# Mutating a nanobody against a DUF7674 protein

The target is a bacterial DUF7674 domain-containing protein: MNSKKLNMMLIENFPNLIDKYNEEVEWQEGDDTGSHTVYGDVLAPYLIECIVQNNESEVIKILKFIERILELNIKYSDEVIAFSILERIEYEYRNSILLNSNYGELSKKVIEEIRKFNSQ

The starting nanobody, numbered sequentially along its chain: QVQLQESGGGLVQPGGSLRLSCAASGSIDSFSAGGWYRQAPGKQREQVATILKKGGMFYADSVKGRFTISRDNAKNTVYLQMNSLKPEDTAVYYCNARTLGPSLGLISSWGQGTQVTVSS

Predicted complex (target, then binder):
């Protein structure tokens, strides 16, 4: 798994983000821009927007996509999900019923690890 | 075991600047995320800034535009440049390095903390 592959997965599943994606990557390395940056600056803000707007169906779609990436069991993409998405969401939206009701099992495990880390 | 040591804390007037350093003993390359957290008396520890090994930098909303995280791999050191300091930035600042281990377990190391005090 490299950044280009992971970035293309994002756009294939969320083609509505193509304009935000192009804004993010065109001043950098294009499609080879690091996926921590792409997911952190494109997907994470979109997820936050959907949470704030109470867009349940889109939040569920995003959380299912995240779970499928964790199911690949690849360190790079797992860390993109954990550190560029879930750590940020957990900091501000820890108590969101929408999120906590819809995390997949691998996402729940990552969230539990982040919570233990934050409580130390 | 990687040990982290912070330096650069101190007393500064509002509007002033400080630069925190976090030097690692051992290879920081084995960790995928580094960052700064802070804890004021009577409050929970909060995330301030995160820097990812392959790009990506994230900031708490309260410090965006004022704080800058950076990394010098040759010196095995992470920095936090803090500008336009406010009394509410007063806290003990901790650096952290972390990665995901097998089965999505979070592996991390913490520094001992450095005091930052912003008062007139």
């Amino acid at each position: 798994m490299n950044s280009k592959k992971l970035n293309m997965m994002l756009i294939e599943n969320f083609p509505n983000l193509i304009d935000k994606y192009n804004e993010e990557v065109e001043w950098q390395e294009g499609d080879d821009t690091g996926s921590h940056t792409v997911y952190g600056d494109v997907l994470a803000p979109y997820l936050i927007e959907c949470i704030v707007q109470n867009n349940e169906s889109e939040v569920i779609k995003i959380l299912k996509f995240i779970e499928r990436i964790l199911e690949l069991n690849i360190k790079y993409s797992d860390e993109v999900i954990a550190f560029s998405i879930l750590e940020r969401i957990e900091y501000e939206y820890r108590n969101s019923i929408l999120l906590n009701s819809n995390y997949g099992e691998l996402s729940k495990k990552v969230i539990e690890e982040i919570r233990k880390f934050n409580s130390q | 075991q990687v040990q982290l040591q912070e330096s650069g804390g101190g007393l500064v007037q509002p509007g002033g600047s400080l630069r925190l350093s976090c030097a690692a003993s051992g290879s920081i390359d084995s960790f995928s995320a580094g960052g700064w957290y802070r804890q004021a008396p009577g409050k929970q520890r909060e995330q301030v800034a995160t820097i990812l090994k392959k790009g990506g930098m994230f900031y708490a909303d309260s410090v965006k535009g004022r704080f800058t995280i950076s990394r010098d791999n040759a010196k095995n050191t992470v920095y936090l440049q803090m500008n336009s300091l406010k009394p509410e930035d007063t806290a003990v600042y901790y650096c952290n390095a972390r990665t995901l281990g097998p089965s999505l377990g979070l592996i991390s190391s913490w520094g001992q903390g450095t005091q930052v005090t912003v008062s007139s």

All structures and binding effects described here come from computation, so they are predictions, however plausible, and not measurements.

Variant 1. N96Q, in the binder's CDR3, came out far behind the starting design in the prediction. N96 had rested against target F117, and with glutamine the complex could not be modelled reliably. Glutamine keeps the amide but adds a carbon, which suggests little room for a longer side chain here.

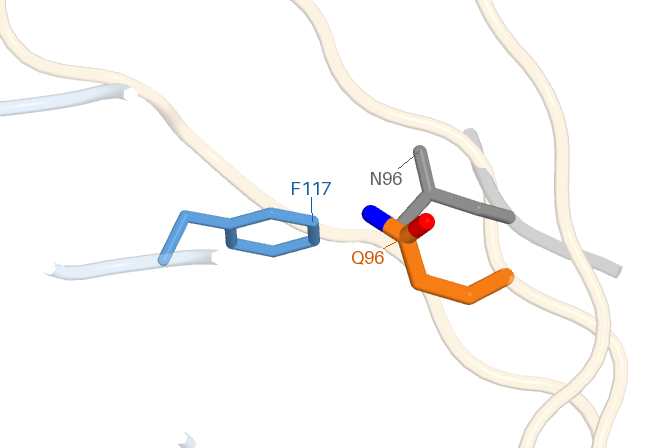
N96Q beside target F117, with the old side chain in gray, the new one in orange and the target in blue, as in all close-ups. Each close-up shows one of several predicted models, with close polar atoms joined by dashes; the text goes by what most predictions agree on, which may be fewer bonds.

Variant 2. R98P+T99I+L104Q, all in CDR3, was predicted to be very harmful, and no dependable binding mode emerged. R98 had formed a salt bridge with target E87 and lain against F83 and F117. T99 had hydrogen-bonded to target K75 and E79, while L104 had nestled among target D78, L106 and V110. Losing any of these roles could have mattered.

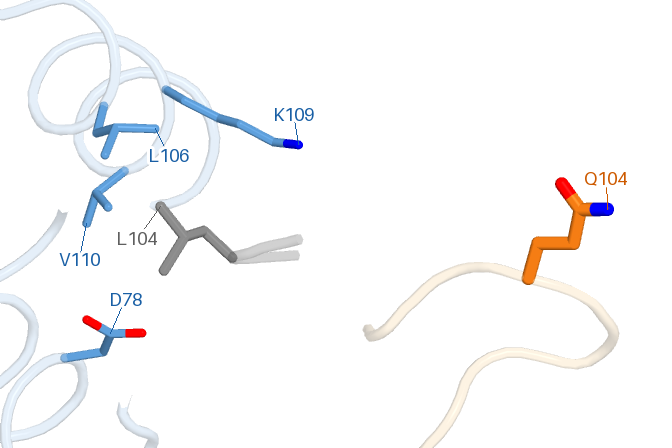
L104Q, overlaid on the earlier pose, with target D78, L106, K109 and V110.

Variant 3. For G105E in CDR3, the predicted effect was positive, and it became the baseline. Both glycine and glutamate only grazed target E113, so direct contacts do not explain the gain. The binder's neighboring L106 did pick up a contact with target I114, perhaps because replacing a flexible glycine helped settle the loop.

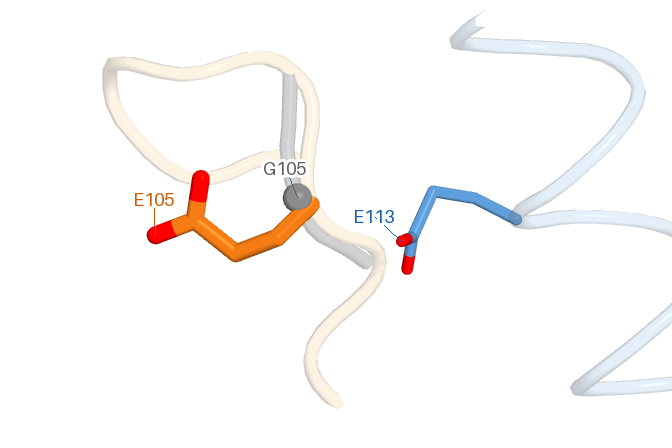
G105E next to target E113.

Variant 4. G55Y+N96V+L100Y left predicted affinity about the same, and the baseline stayed. In CDR3, Y100 kept the backbone hydrogen bonds to target K75 and E79, traded contact with D78 for V110, and added a hydrogen bond to E87. Compact V96 still touched target F117, while Y55 in CDR2 merely brushed the surface. Losses elsewhere, including binder G56's backbone bond to target T37, may have offset the gains.

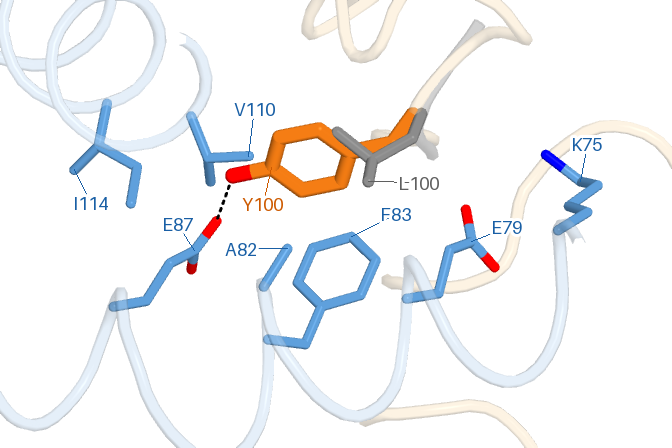
L100Y with target K75, E79, A82, F83, E87, V110 and I114.

Variant 5. With L52N+L104F+L106E, predicted affinity was far lower, and the binder's placement was uncertain. L52 in CDR2 had leaned on target H36 and F83, and binder L106 in CDR3 on target F83, I114 and F117. Polar replacements probably suit these largely nonpolar surfaces poorly, though the bulkier F104 may also have contributed.

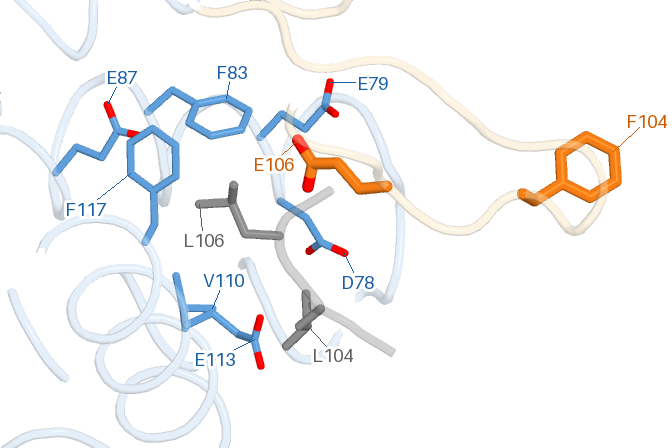
L104F+L106E, overlaid on the earlier pose, near target D78, F83, E87, V110, E113 and F117.

Variant 6. G56S+L104F+E105W fell far behind the baseline in the prediction. In CDR2, S56 lost glycine's backbone hydrogen bond to target T37. F104 kept leucine's partners and also reached target L70 and K109, while W105 hardly met the target. Binder L52 and T99 lost contacts with target H36 and K75, respectively, so the larger ring may have fitted at a cost elsewhere.

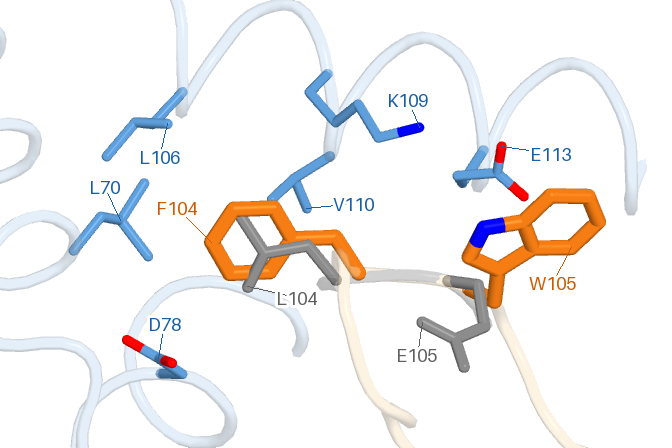
L104F+E105W with target L70, D78, L106, K109, V110 and E113.

Variant 7. The CDR2 pair K54D+G56A was predicted to be harmful. K54 had only skimmed the target, whereas D54 touched H36 and formed a salt bridge with R88. A56, like serine before it, lost the backbone bond to target T37. The loop may need glycine's flexibility at 56, although this variant could not separate the two mutations.

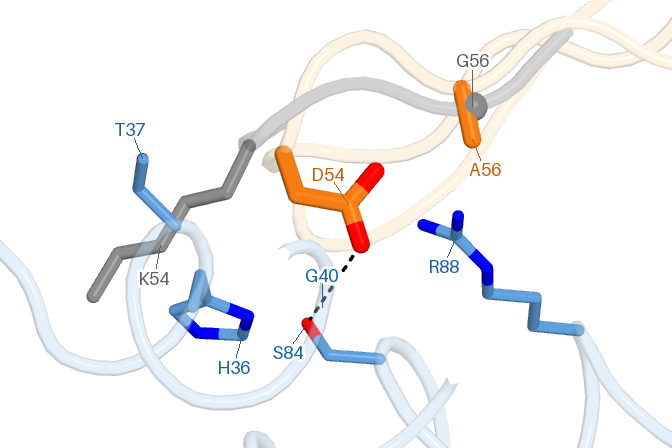
K54D+G56A, with the old binder overlaid on the new pose, near target H36, T37, S84 and R88.

Variant 8. S32Y, in CDR1, lowered predicted affinity. Serine's hydrogen bond to target E79 gave way to a ring lying against H36, E79 and F83. Meanwhile, the backbones of binder G56 and L100 lost their bonds to target T37 and E79. Tyrosine was probably too large to sit here without disturbing the adjacent loops.

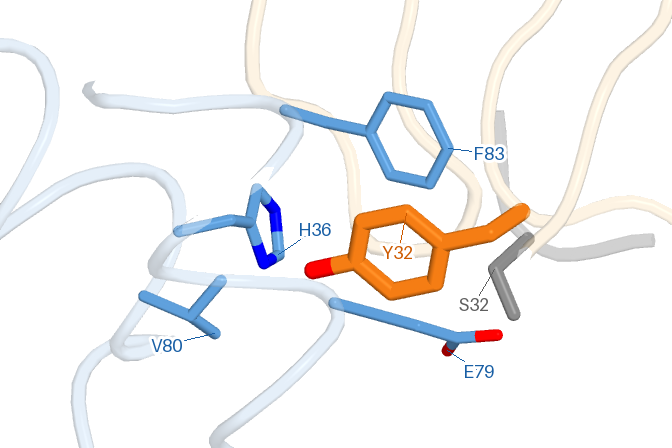
S32Y with target H36, E79, V80 and F83.

Variant 9. A33V, also in CDR1, was predicted to be harmless but offered no clear gain, so it was not kept. Valine touched target F83 just as alanine had. The position seems to accept a little more nonpolar bulk without finding new partners for it.

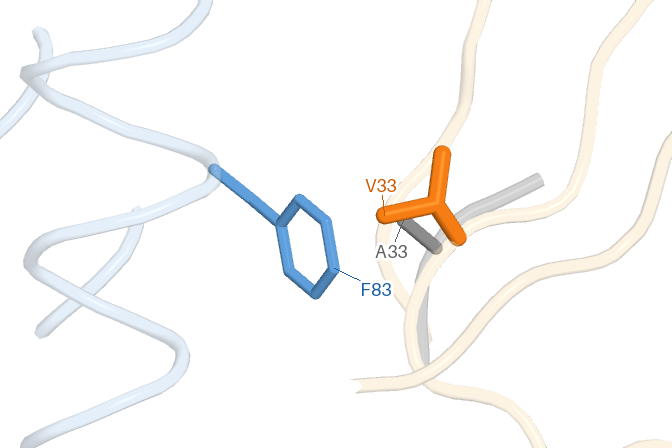
A33V beside target F83.

Variant 10. The predicted effect of R98S+E105N was negative. Serine gave up arginine's salt bridge with target E87 and its contact with F117, and scarcely reached F83. Framework Y37 gained a hydrogen bond to target E87, apparently too little to compensate. N105 stayed peripheral, so R98 is the likelier loss, though position 105 had mattered before without close contacts.

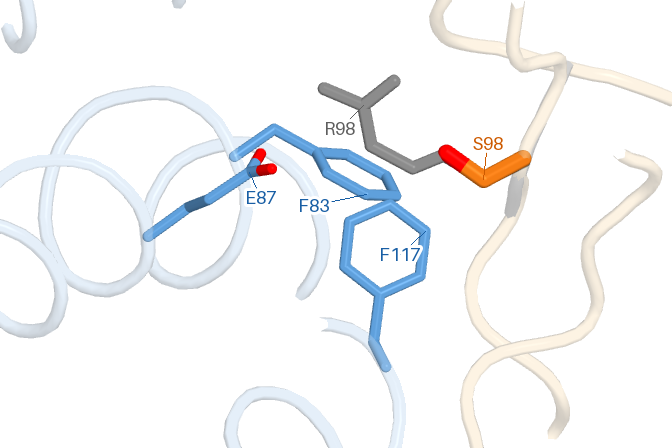
R98S with target F83, E87 and F117.

Variant 11. L52D+G56R+L104V came out far behind in the prediction, with no trustworthy model of the complex. It put a charge where leucine had met target H36 and F83, replaced the CDR2 glycine with a long side chain, and shortened the residue facing target L106 and V110. Each is a plausible cause.

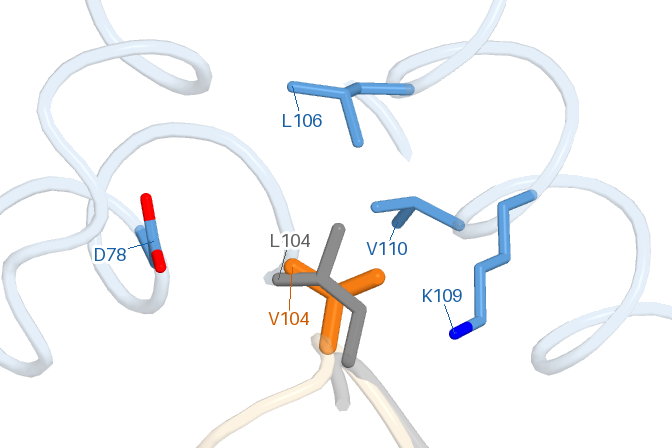
L104V with target D78, L106, K109 and V110.

Variant 12. For L100F+L106E, predicted affinity was much lower. F100 kept the backbone bonds to target K75 and E79, and packed much as the tolerated tyrosine had. Binder E106 lost leucine's contacts with target F83 and I114 and brought its negative charge close to target E87. Weaker packing and repulsion make it the stronger suspect.

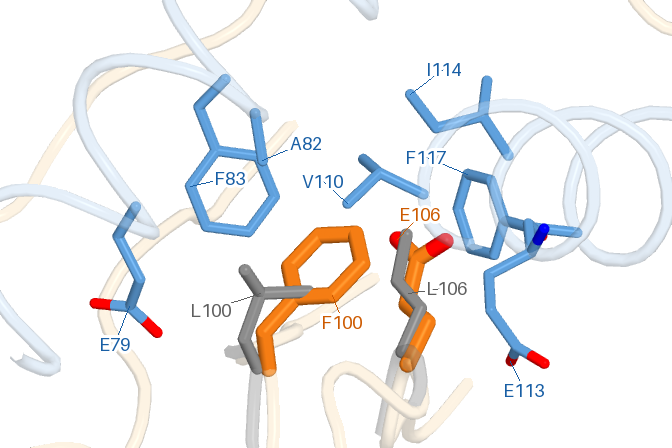
L100F+L106E with target E79, A82, F83, V110, E113, I114 and F117.

Variant 13. S32R+L104R had a strongly negative predicted effect. R32 replaced serine's hydrogen bond to target E79 with a salt bridge. R104 formed another with target D78, plus hydrogen bonds to N73 and the L70 backbone. However, the binder shifted, and CDR2 lost contacts with target H36 and T37. Attractive charge pairs apparently could not pay for accommodating these long side chains.

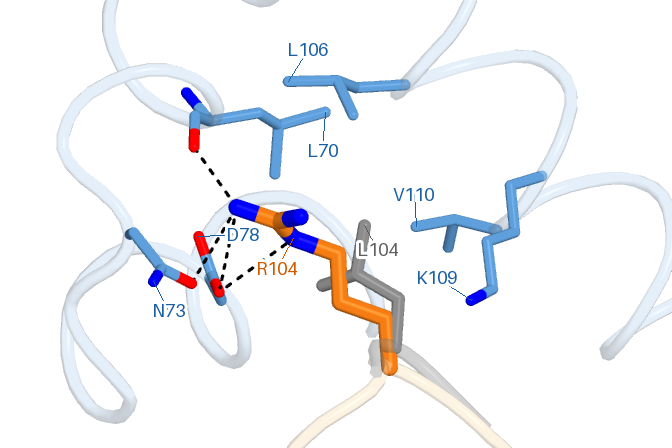
L104R with target L70, N73, D78, L106, K109 and V110.

Variant 14. A33P+F58L+S108N was predicted to be very harmful. The binder moved: in CDR2, L58 met target Y91 instead of phenylalanine's partners G40, S84 and R88. P33 touched target E87 as well as F83, and N108 in CDR3 stayed on F117. Proline's rigid backbone or the missing aromatic ring could have caused the shift.

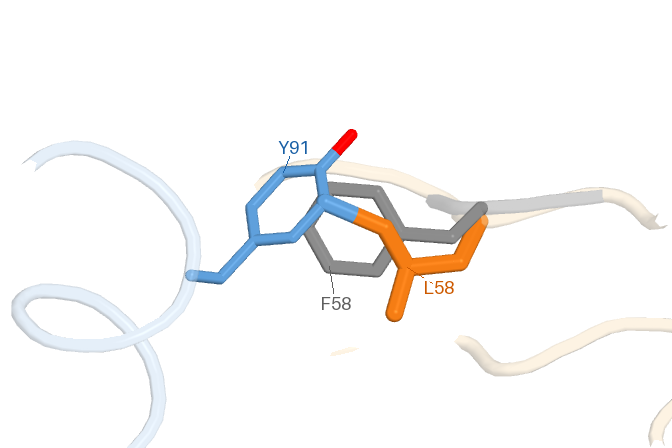
F58L beside target Y91, with the old binder overlaid on the new pose.

Variant 15. S32A+L52F+S103Q came out ahead in the prediction and became the baseline. A32 exchanged the hydrogen bond to target E79 for packing against E79 and F83. F52 kept leucine's partners, target H36 and F83, offering them a flat aromatic face, while Q103 in CDR3 only grazed target K109. Binder Y37 gained a bond to target E87, and G56 lost its bond to T37, which therefore seems dispensable. Better nonpolar fit is plausible, but no single mutation can be credited.

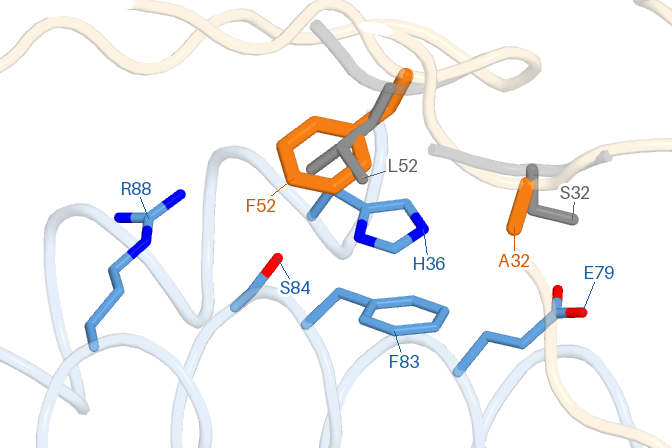
L52F+S32A with target H36, E79, F83, S84 and R88.

Variant 16. With F52I, predicted affinity was lower than the new baseline's. Isoleucine still touched target H36 and F83, but binder Y37, K54 and L106 lost contacts with target E87, Y76 and F83, respectively. Since this mutation stood alone, it suggests that a flat ring suits position 52 better than a side chain branched near the backbone.

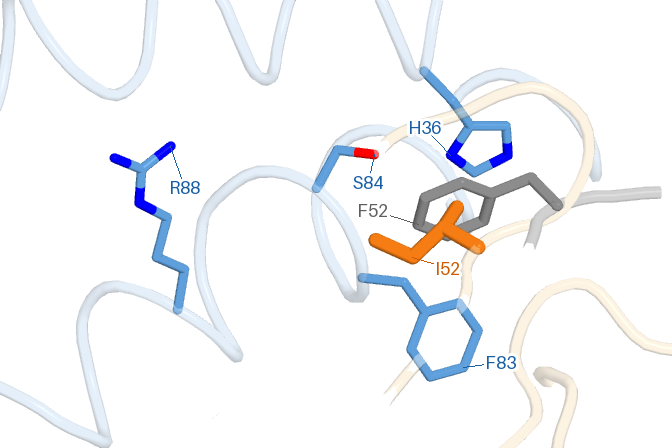
F52I with target H36, F83, S84 and R88.

Variant 17. K54D+T99R was predicted to be helpful and was carried forward. Lysine had simply rested on target Y76, whereas D54 hydrogen-bonded to it and to the backbone of S35 and H36. Aspartate is well suited to accepting such bonds. R99 lost threonine's bonds to target K75 and E79 and sat near K75's like charge, so D54 is the likelier source of the gain. In variant 7, D54 had paired with target R88 instead, so its value probably depends on the surrounding loop.

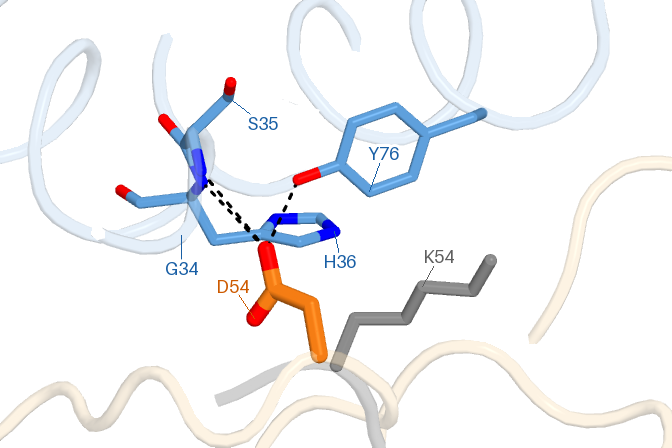
K54D with target G34, S35, H36 and Y76.

The best design overall was variant 17, which combined S32A, L52F, K54D, T99R, S103Q and G105E. It came out far ahead of the start in the prediction, with a confidently modelled interface.

Its sequence: QVQLQESGGGLVQPGGSLRLSCAASGSIDSFAAGGWYRQAPGKQREQVATIFKDGGMFYADSVKGRFTISRDNAKNTVYLQMNSLKPEDTAVYYCNARRLGPQLELISSWGQGTQVTVSS

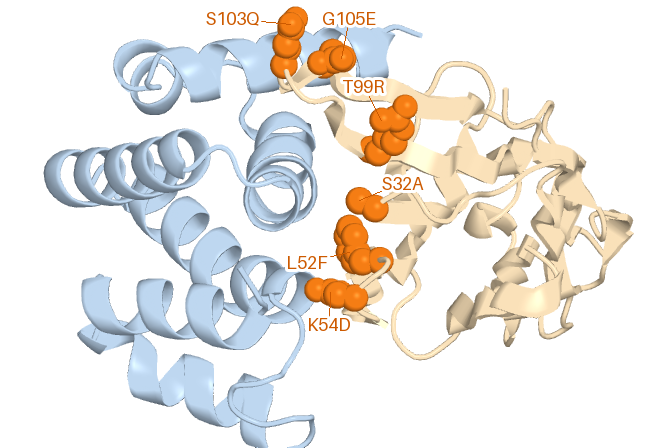
The final complex, with the target in pale blue, the binder in pale orange and side chains that differ from the start as orange spheres.

For this target, the predictions favor a CDR3 that covers the nonpolar faces of the helices. Binder L104 fits against target L106 and V110, and binder L106 against F83, I114 and F117. Every variant replacing either leucine fell far behind, though always alongside other mutations. R98 supplies both packing and a salt bridge to target E87, while L100 holds target K75 and E79 through its backbone. A compact residue at 96 joins framework Y37 and W110 around target F117.

In the other loops, the predictions favor a small residue at 32 and an aromatic ring at 52, against target H36. They also support aspartate at 54 where it can reach target S35, H36 and Y76, with G56 and F58 retained. They argue against bulk at 32, extra length at 96, polar residues at 52 and a negative charge at binder position 106. New salt bridges or wider contacts were no guarantee of higher predicted affinity, especially when they displaced the neighboring loops.